# Substitutions in a nanobody against a Nudix hydrolase domain-containing protein

The starting design is a 122-residue nanobody (VHH) that sits against a largely helical face of its target, a Nudix hydrolase domain-containing protein. Both chains are numbered sequentially, without an antibody numbering scheme.

Target: MISKLTFGLKKSTAHYVLRPSCYAIIFHSSSSMIAVIQKGDRYFLPGGGMEGNETKEECLHRELLEELGLAIEIDQYIGNAARYFYAEKEDIYYLNDGFFYIANMVQKQTENCEDDHVLRWMSPLLAVELLIHDHQKWAVEQALLLRKQKGSPSI

Starting design: QVQLQESGGGLVQAGGSLRLSCAASGTIYNILESGWYRQAPGKERELVASIDSDGRIDYADSVKGRFTISRDNAKNTVYLQMNSLKPEDTAVYYCAVLLAALTPGEPSKSYWGQGTQVTVSS

Predicted complex (target, then binder):
């Protein structure tokens, strides 16, 4: 309970800069498929680093609009997990402190995106195989567990 | 470790039926999702059908109404009944499962079978 769930290998001689980030698991409205961003041959959950004094929710709304042109409704907080990594270009060791949410797509605001981020809808099973970062894989698992606890609506 | 064994593939004429089976063995803890995927030559692997631990089912649009996924939890076996087969259904069909991580700090893992060929002749 004192230490948070953390992935990746910590280099004992490195000083790590904390990088708070927010990510979304977005389920398709008519299936169990989730939204994943493809950038080249790498796959990521939608999201990114917090900027300025924004809240986690503000960060998530901004990132989803910037990356995918999507307006979202945040449904549920999944949890917090972190990941050690080394940013080669910056020569900085980071601890990516990820905050993960389940969200729903409200509206796709653009039909064409000029950036290198490609939206892919894929099953959670395939997403866990393809996502490059372990704390994002963990978040997919947690999202599925949270849906299991809620179950199907009763009538 | 989990091992997945597919069976039931083969050659069939268009309009015919096949039933695929996928038996899971090994250290089976908590299956979050099971599914059937297919890959035709030169194409990406695609979902055919999935079933989660709560019984929620998804199908690819191209197979809805023709294919049925089911499972037998006592046998750790997942099935795919394929009816009204079309030449476009020709592919290698893979069974896959997603297991919850056993240990905090470990990622969830997906496990895949070696695949079974389904060939639909016109």
């Amino acid at each position: 309970m004192i230490s948070k769930l953390t992935f990746g290998l910590k280099k004992s001689t490195a000083h790590y800069v904390l990088r708070p980030s927010c990510y979304a698991i977005i389920f398709h409205s008519s299936s169990s498929m989730i939204a994943v961003i493809q950038k080249g041959d790498r796959y990521f959950l939608p999201g990114g680093g917090m900027e300025g004094n924004e809240t986690k929710e503000e960060c998530l709304h901004r990132e989803l609009l910037e990356e995918l042109g999507l307006a979202i409704e945040i449904d549920q907080y999944i949890g917090n997990a972190a990941r050690y990594f080394y940013a080669e270009k910056e020569d900085i060791y980071y601890l990516n402190d990820g905050f993960f949410y389940i969200a729903n797509m409200v509206q796709k605001q653009t039909e064409n995106c000029e950036d290198d981020h490609v939206l892919r809808w894929m099953s959670p099973l395939l997403a866990v195989e393809l996502l490059i970062h372990d704390h994002q894989k963990w978040a997919v698992e947690q999202a599925l567990l949270l849906r299991k606890q809620k179950g199907s609506p009763s009538i | 470790q989990v091992q997945l064994q597919e069976s039931g593939g083969g050659l069939v004429q268009a309009g015919g039926s096949l039933r695929l089976s996928c038996a899971a063995s090994g250290t089976i803890y908590n299956i979050l999702e099971s599914g059937w995927y297919r890959q035709a030559p030169g194409k990406e692997r695609e979902l055919v059908a999935s079933i989660d631990s709560d019984g929620r089912i998804d199908y690819a649009d191209s197979v809805k109404g023709r294919f049925t996924i089911s499972r037998d939890n006592a046998k750790n076996t997942v099935y795919l009944q394929m009816n009204s087969l079309k030449p476009e259904d020709t592919a290698v069909y893979y069974c896959a499962v997603l297991l919850a991580a056993l240990t905090p700090g470990e990622p969830s893992k997906s496990y895949w079978g070696q695949g079974t060929q389904v060939t639909v002749s016109s």

The binder's A96, L98, S110 and framework residues Y37 and W112 gather around target L125, with S110 and W112 also hydrogen-bonding to target E129. The rest of CDR3 runs past target K137 and E141, while CDR2 meets the target's loops at S31, S32, R147 and K148.

All structures and changes in binding here are predicted, not measured. Each candidate is built on the best design so far, called the template, and compared with it.

## Candidate 1: D54->Y, L98->V, S108->H

In CDR2, D54 lies against target K148. In CDR3, L98 rests on target L125 and V128, and S108 on target E141.

Modeling suggests that, with these substitutions, the binder loses much of its affinity for the target. No reliable complex emerges, so there are no new contacts to read. Valine may be too short to reach the hydrophobic patch, but the three effects cannot be separated. The template stays.

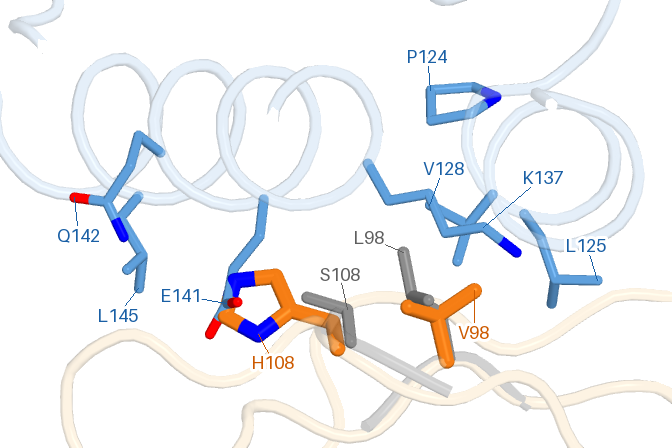
S108->H and L98->V, laid onto the earlier design's pose near target L125, V128 and E141, with old side chains gray, new ones orange and target residues blue. The close-ups each come from a single predicted structure, whose polar contacts are dashed; only those that persist from model to model count as bonds in the text.

## Candidate 2: L32->D, G105->R

L32 in CDR1 contacts target E141 and L145. G105 in CDR3 only grazes target L5 and F7.

Predicted binding drops sharply, and the binder's placement becomes uncertain. Aspartate would put a negative charge beside E141 and remove a hydrophobic partner for L145, though the arginine could also be responsible. Neither is kept.

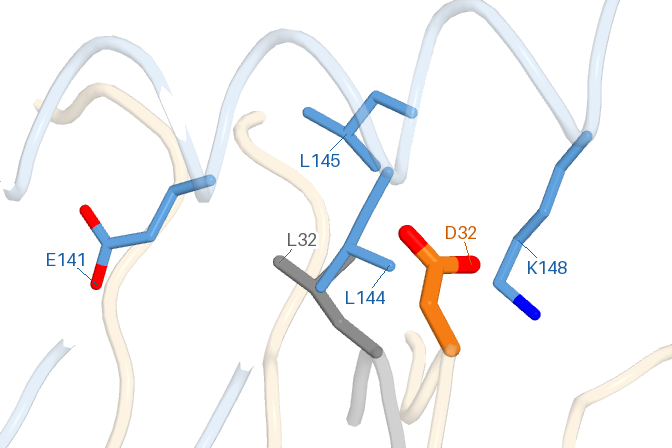
L32->D with target E141, L144, L145 and K148.

## Candidate 3: D54->F, A100->I, P104->V

D54 adjoins target K148, while CDR3 residues A100 and P104 lightly brush target E141 and L5, respectively.

Computationally, this binder compares very unfavorably with the template, and it finds no dependable position on the target. All three substitutions add hydrophobic bulk, two of them beside charged residues that may be poor partners for it. The set is dropped.

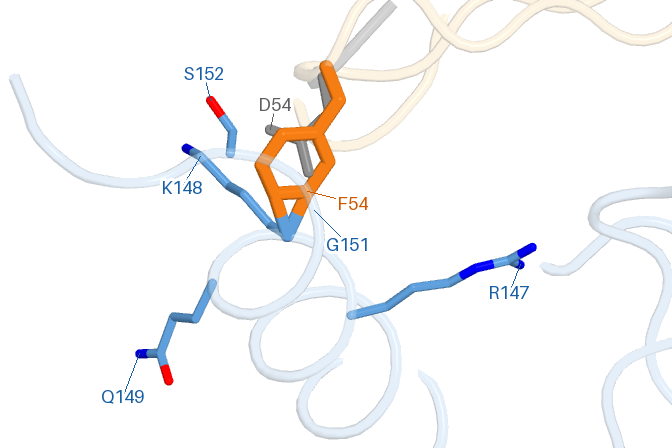
D54->F with target R147, K148 and Q149.

## Candidate 4: G105->Q

This time G105, at the fringe of target L5 and F7, changes alone.

The predicted interaction suffers badly, and no credible complex forms. Such faint original contacts do not explain the loss. An effect on the shape of CDR3 is possible, but this shows only that glutamine is poorly tolerated in this template. Glycine stays.

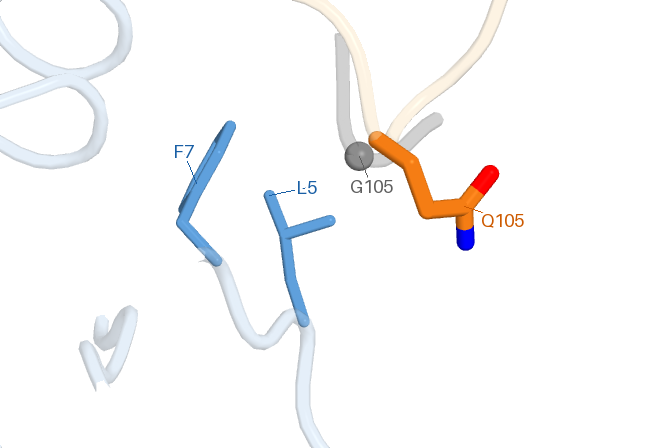
G105->Q with target L5 and F7.

## Candidate 5: P107->A

P107 in CDR3 leans against target D134 and K137.

Under P107->A, predicted affinity holds about steady. Alanine reaches the same residues, which suggests that the proline ring is not essential to this contact. The template keeps its proline.

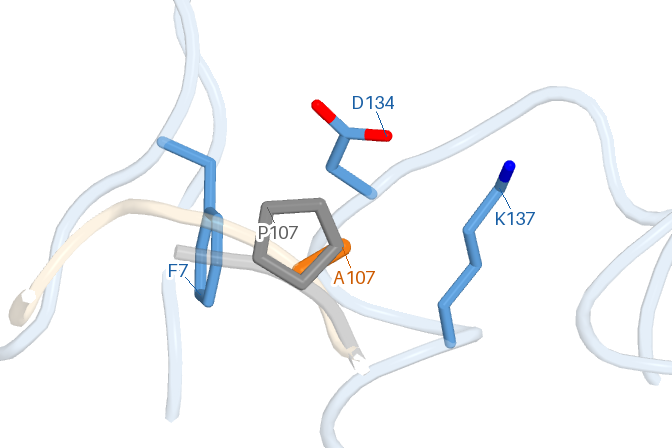
P107->A with target F7, D134 and K137.

## Candidate 6: R56->Y, G105->S, S110->T

R56 in CDR2 sits near the like charge of target R147, and G105 skims target L5 and F7. S110 in CDR3 touches target L125 and hydrogen-bonds to E129.

When these are introduced, the modeled complex is far weaker and its geometry unresolved. Any relief of charge repulsion at position 56 is apparently outweighed. Position 105 is a suspect after candidate 4, but serine is not tested alone. None is carried forward.

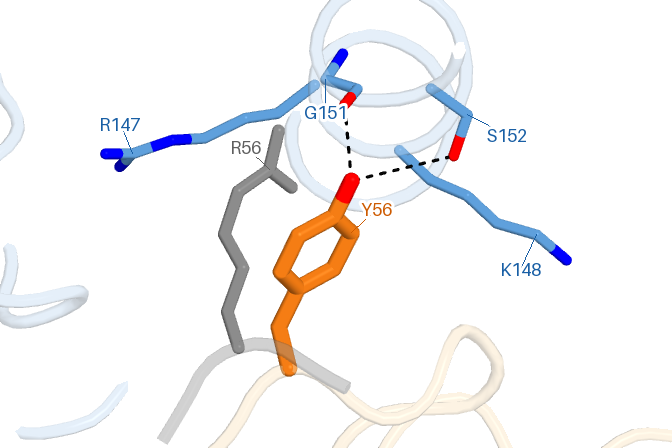
R56->Y with target R147, K148, G151 and S152.

## Candidate 7: D54->E, L98->M, K109->N

D54 meets target K148, L98 covers target L125 and V128, and K109 in CDR3 just reaches V128.

Modeling suggests a large loss of affinity, with no well-defined binding mode. The first two substitutions are chemically mild, so the fit may depend on shape as well as charge and hydrophobicity, although K109->N could equally be the cause. The template is unchanged.

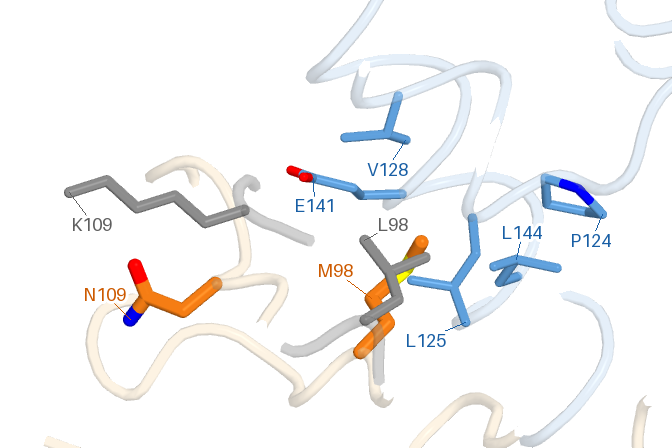
L98->M and K109->N with target P124, L125, V128 and E141.

## Candidate 8: S108->H, S110->F

These CDR3 serines face the target's glutamates: S108 touches E141, and S110 hydrogen-bonds to E129 beside L125.

Predicted binding falls steeply, leaving no trustworthy structure of the complex. Phenylalanine cannot make the hydroxyl's hydrogen bond, and either ring may be too large to lie against the helices. Both serines stay.

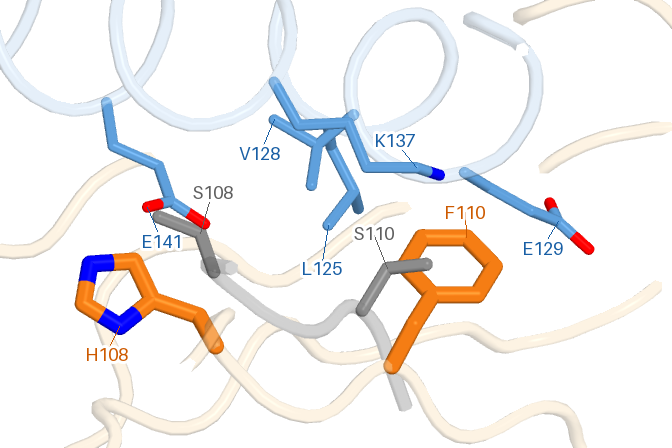
S110->F and S108->H with target L125, E129 and E141.

## Candidate 9: E33->W, A100->K, S108->R

E33 in CDR1 makes glancing contact with target S123, P124 and L125. A100 grazes target E141, and S108 lies against it.

Computationally, this candidate binds far less favorably than the template and has no settled orientation. Positive charges near E141 look complementary, but all three new side chains are larger, and crowding may cancel any attraction. The set is discarded.

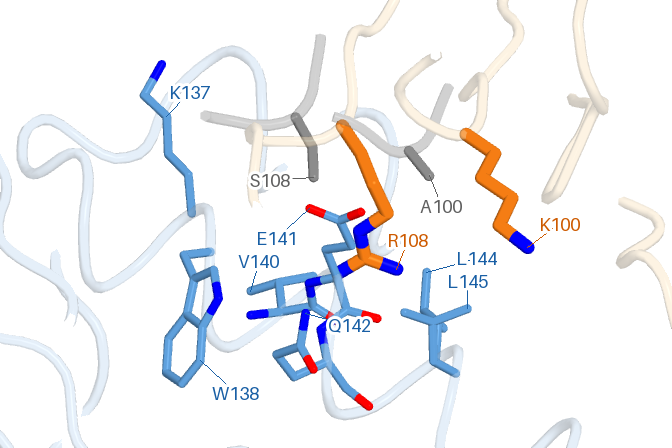
S108->R and A100->K, laid onto the earlier design's pose near target K137, W138 and E141.

## Candidate 10: V97->M, L98->D

V97 in CDR3 has only marginal contact with target L125, while L98 sits on L125 and V128.

The predicted interaction suffers heavily, and the binder cannot be placed with confidence. Burying aspartate against hydrophobic side chains would cost it its surrounding water, a plausible cause, though methionine's share is unknown. Neither is kept.

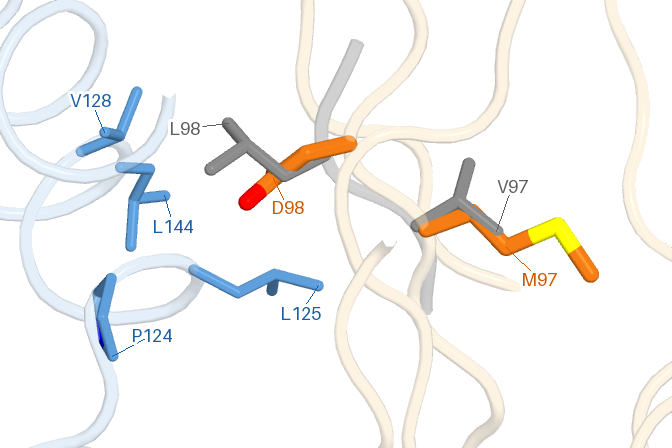
L98->D and V97->M, laid onto the earlier design's pose near target P124, L125 and V128.

## Candidate 11: D58->Q, L98->W

D58 in CDR2 contacts target S31 and S32, hydrogen-bonding to the side chain and backbone of S32. L98 lies over target L125 and V128.

Under this pair, predicted affinity goes far down, with no convincing complex. Smaller, flexible, charged and now larger replacements for L98 have all accompanied large losses. Leucine may fit particularly well, but it has never been changed alone. The template stays.

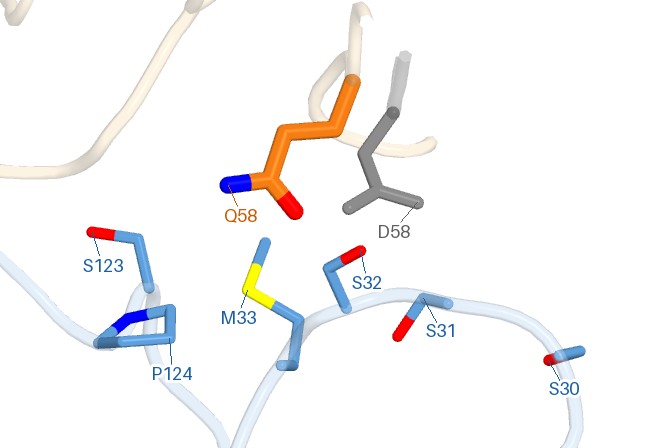
D58->Q with target S30, S31, S32 and M33.

## Candidate 12: G105->K, P107->Y

G105 is at the edge of target L5 and F7, and P107 rests against target D134 and K137.

When both are introduced, the modeled complex is tighter. K105 lies against target L5. Y107 keeps the proline's contacts, extends to target F7 and W138, and hydrogen-bonds to D134. Elsewhere, binder E33 settles against target L125 and bonds to its backbone, and the S108 backbone bonds to target E141. Binder L32 loses contact with target L145, and Y37 no longer nestles against target S123.

The broader CDR3 footprint may explain the gain, though neither substitution can take the credit alone. Position 105 evidently can hold a side chain, at least lysine paired with Y107. This becomes the template.

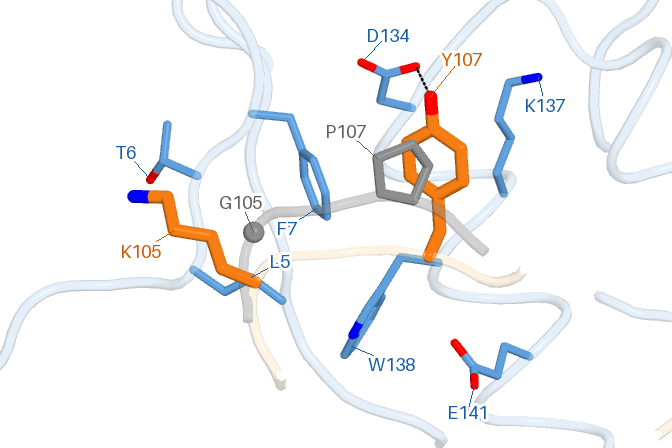
P107->Y and G105->K with target L5, F7, D134, K137 and W138.

## Candidate 13: S110->T

S110 touches target L125 and hydrogen-bonds to E129.

Modeling suggests that the binder retains about the same affinity. Threonine stays against L125 and bonds to its backbone instead of to E129. One polar contact seems to compensate for the other, so serine remains in the template.

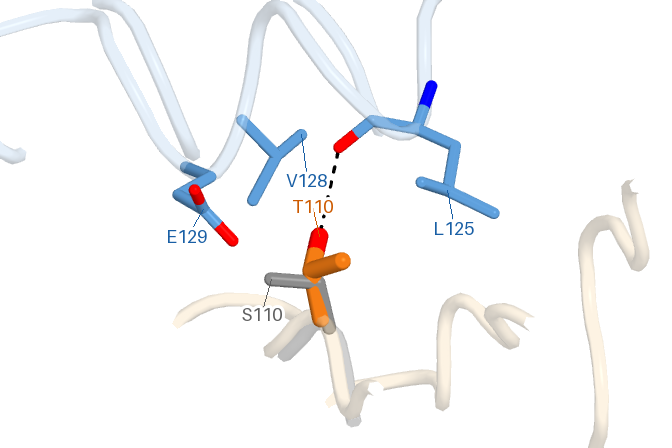
S110->T with target L125, V128 and E129.

## Candidate 14: S53->I, D54->N, R56->N

All three lie in CDR2. In the template, S53 grazes target K148, D54 lies against it, and R56 presses on the like-charged target R147.

Predicted binding goes up. N54 hydrogen-bonds to the backbone of target L144 and R147, N56 touches target Q149, and I53 lightly meets target L144 and L145. Binder L32 regains target L145, while contacts fade between binder E33 and Y37 and target L125, and between Y107 and target F7.

Unlike aspartate, asparagine can donate hydrogen bonds to the carbonyls exposed at a helix end. That and the removal of the arginine repulsion are likely contributors, though neither is isolated. All three are carried forward.

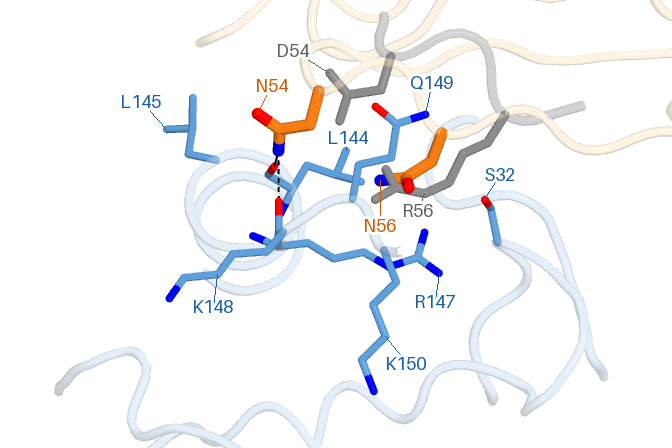
R56->N and D54->N with target L144, R147, K148 and Q149.

## Candidate 15: S108->G

S108 lies against target E141.

Computationally, the binder carrying S108->G compares favorably with the template. G108 hydrogen-bonds to E141 through its backbone, as serine did in candidate 12, and binder L32 loses a contact with target L144. The contacts alone do not explain the gain. Removing the side chain may let the loop sit more comfortably against the helix, consistent with the losses in candidates carrying histidine or arginine here. Glycine joins the template.

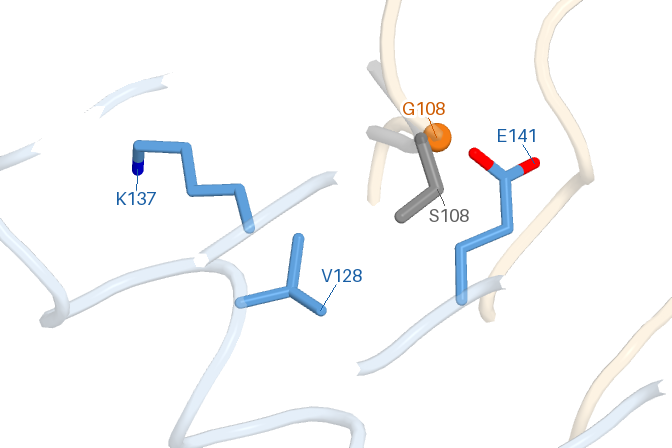
S108->G with target V128, K137 and E141.

## Candidate 16: D58->A, Y107->P

D58 touches target S31 and S32 and bonds to the S32 backbone. Y107, which here reverts to the starting residue, rests on target D134 and K137.

The predicted interaction benefits. A58 stays against both serines without the hydrogen bond, P107 only brushes target K137 and E141, and binder N54 adds a bond to the backbone of target L145. Shedding a partly buried charge may help CDR2 settle, or proline may suit a loop that now contains G108. The two effects are not separated, and both substitutions are kept.

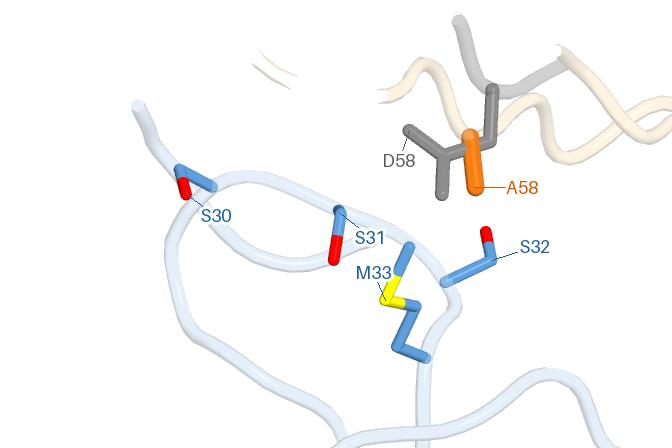
D58->A with target S30, S31, S32 and M33.

## The final design

Candidate 16 is the best overall, with a confidently modeled interface and predicted binding far better than at the start. It carries S53->I, D54->N, R56->N, D58->A, G105->K and S108->G. In this complex, K105 hydrogen-bonds to the backbone of target T6.

Final design: QVQLQESGGGLVQAGGSLRLSCAASGTIYNILESGWYRQAPGKERELVASIDINGNIAYADSVKGRFTISRDNAKNTVYLQMNSLKPEDTAVYYCAVLLAALTPKEPGKSYWGQGTQVTVSS

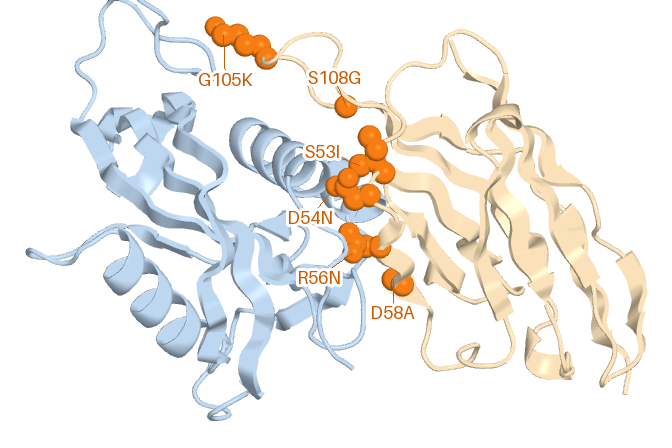
The whole final complex, with the target pale blue, the binder pale orange and side chains that differ from the start as orange spheres.

## What this target wants from a binder

The predictions favor hydrophobic cover for target L125, L126 and V128, supplied by binder A96, L98 and W112, and for target L144 and L145, supplied by L32. Hydrogen bonds border these patches: binder Y37 to target S123, E33 to the L125 backbone, and S110 and W112 to E129. Position 110 accepts either serine or threonine.

Target E141 is best met by the binder's backbone at A101 and G108, and glycine at 108 is the only gain traced to a single substitution. At the helix end around target L144 to R147, the favored combination has a short neutral donor at binder position 54 and no positive charge at 56. Alanine suffices at 58, position 107 accommodates proline, alanine or tyrosine depending on context, and lysine at 105 reaches the target's N-terminal loop.

The predictions argue against glutamine at 105 in the starting loop. More tentatively, since these changes only came in groups, they argue against replacing L98, putting an acid at 32, placing aromatics at 54, or adding bulk at 100, 108 or 110.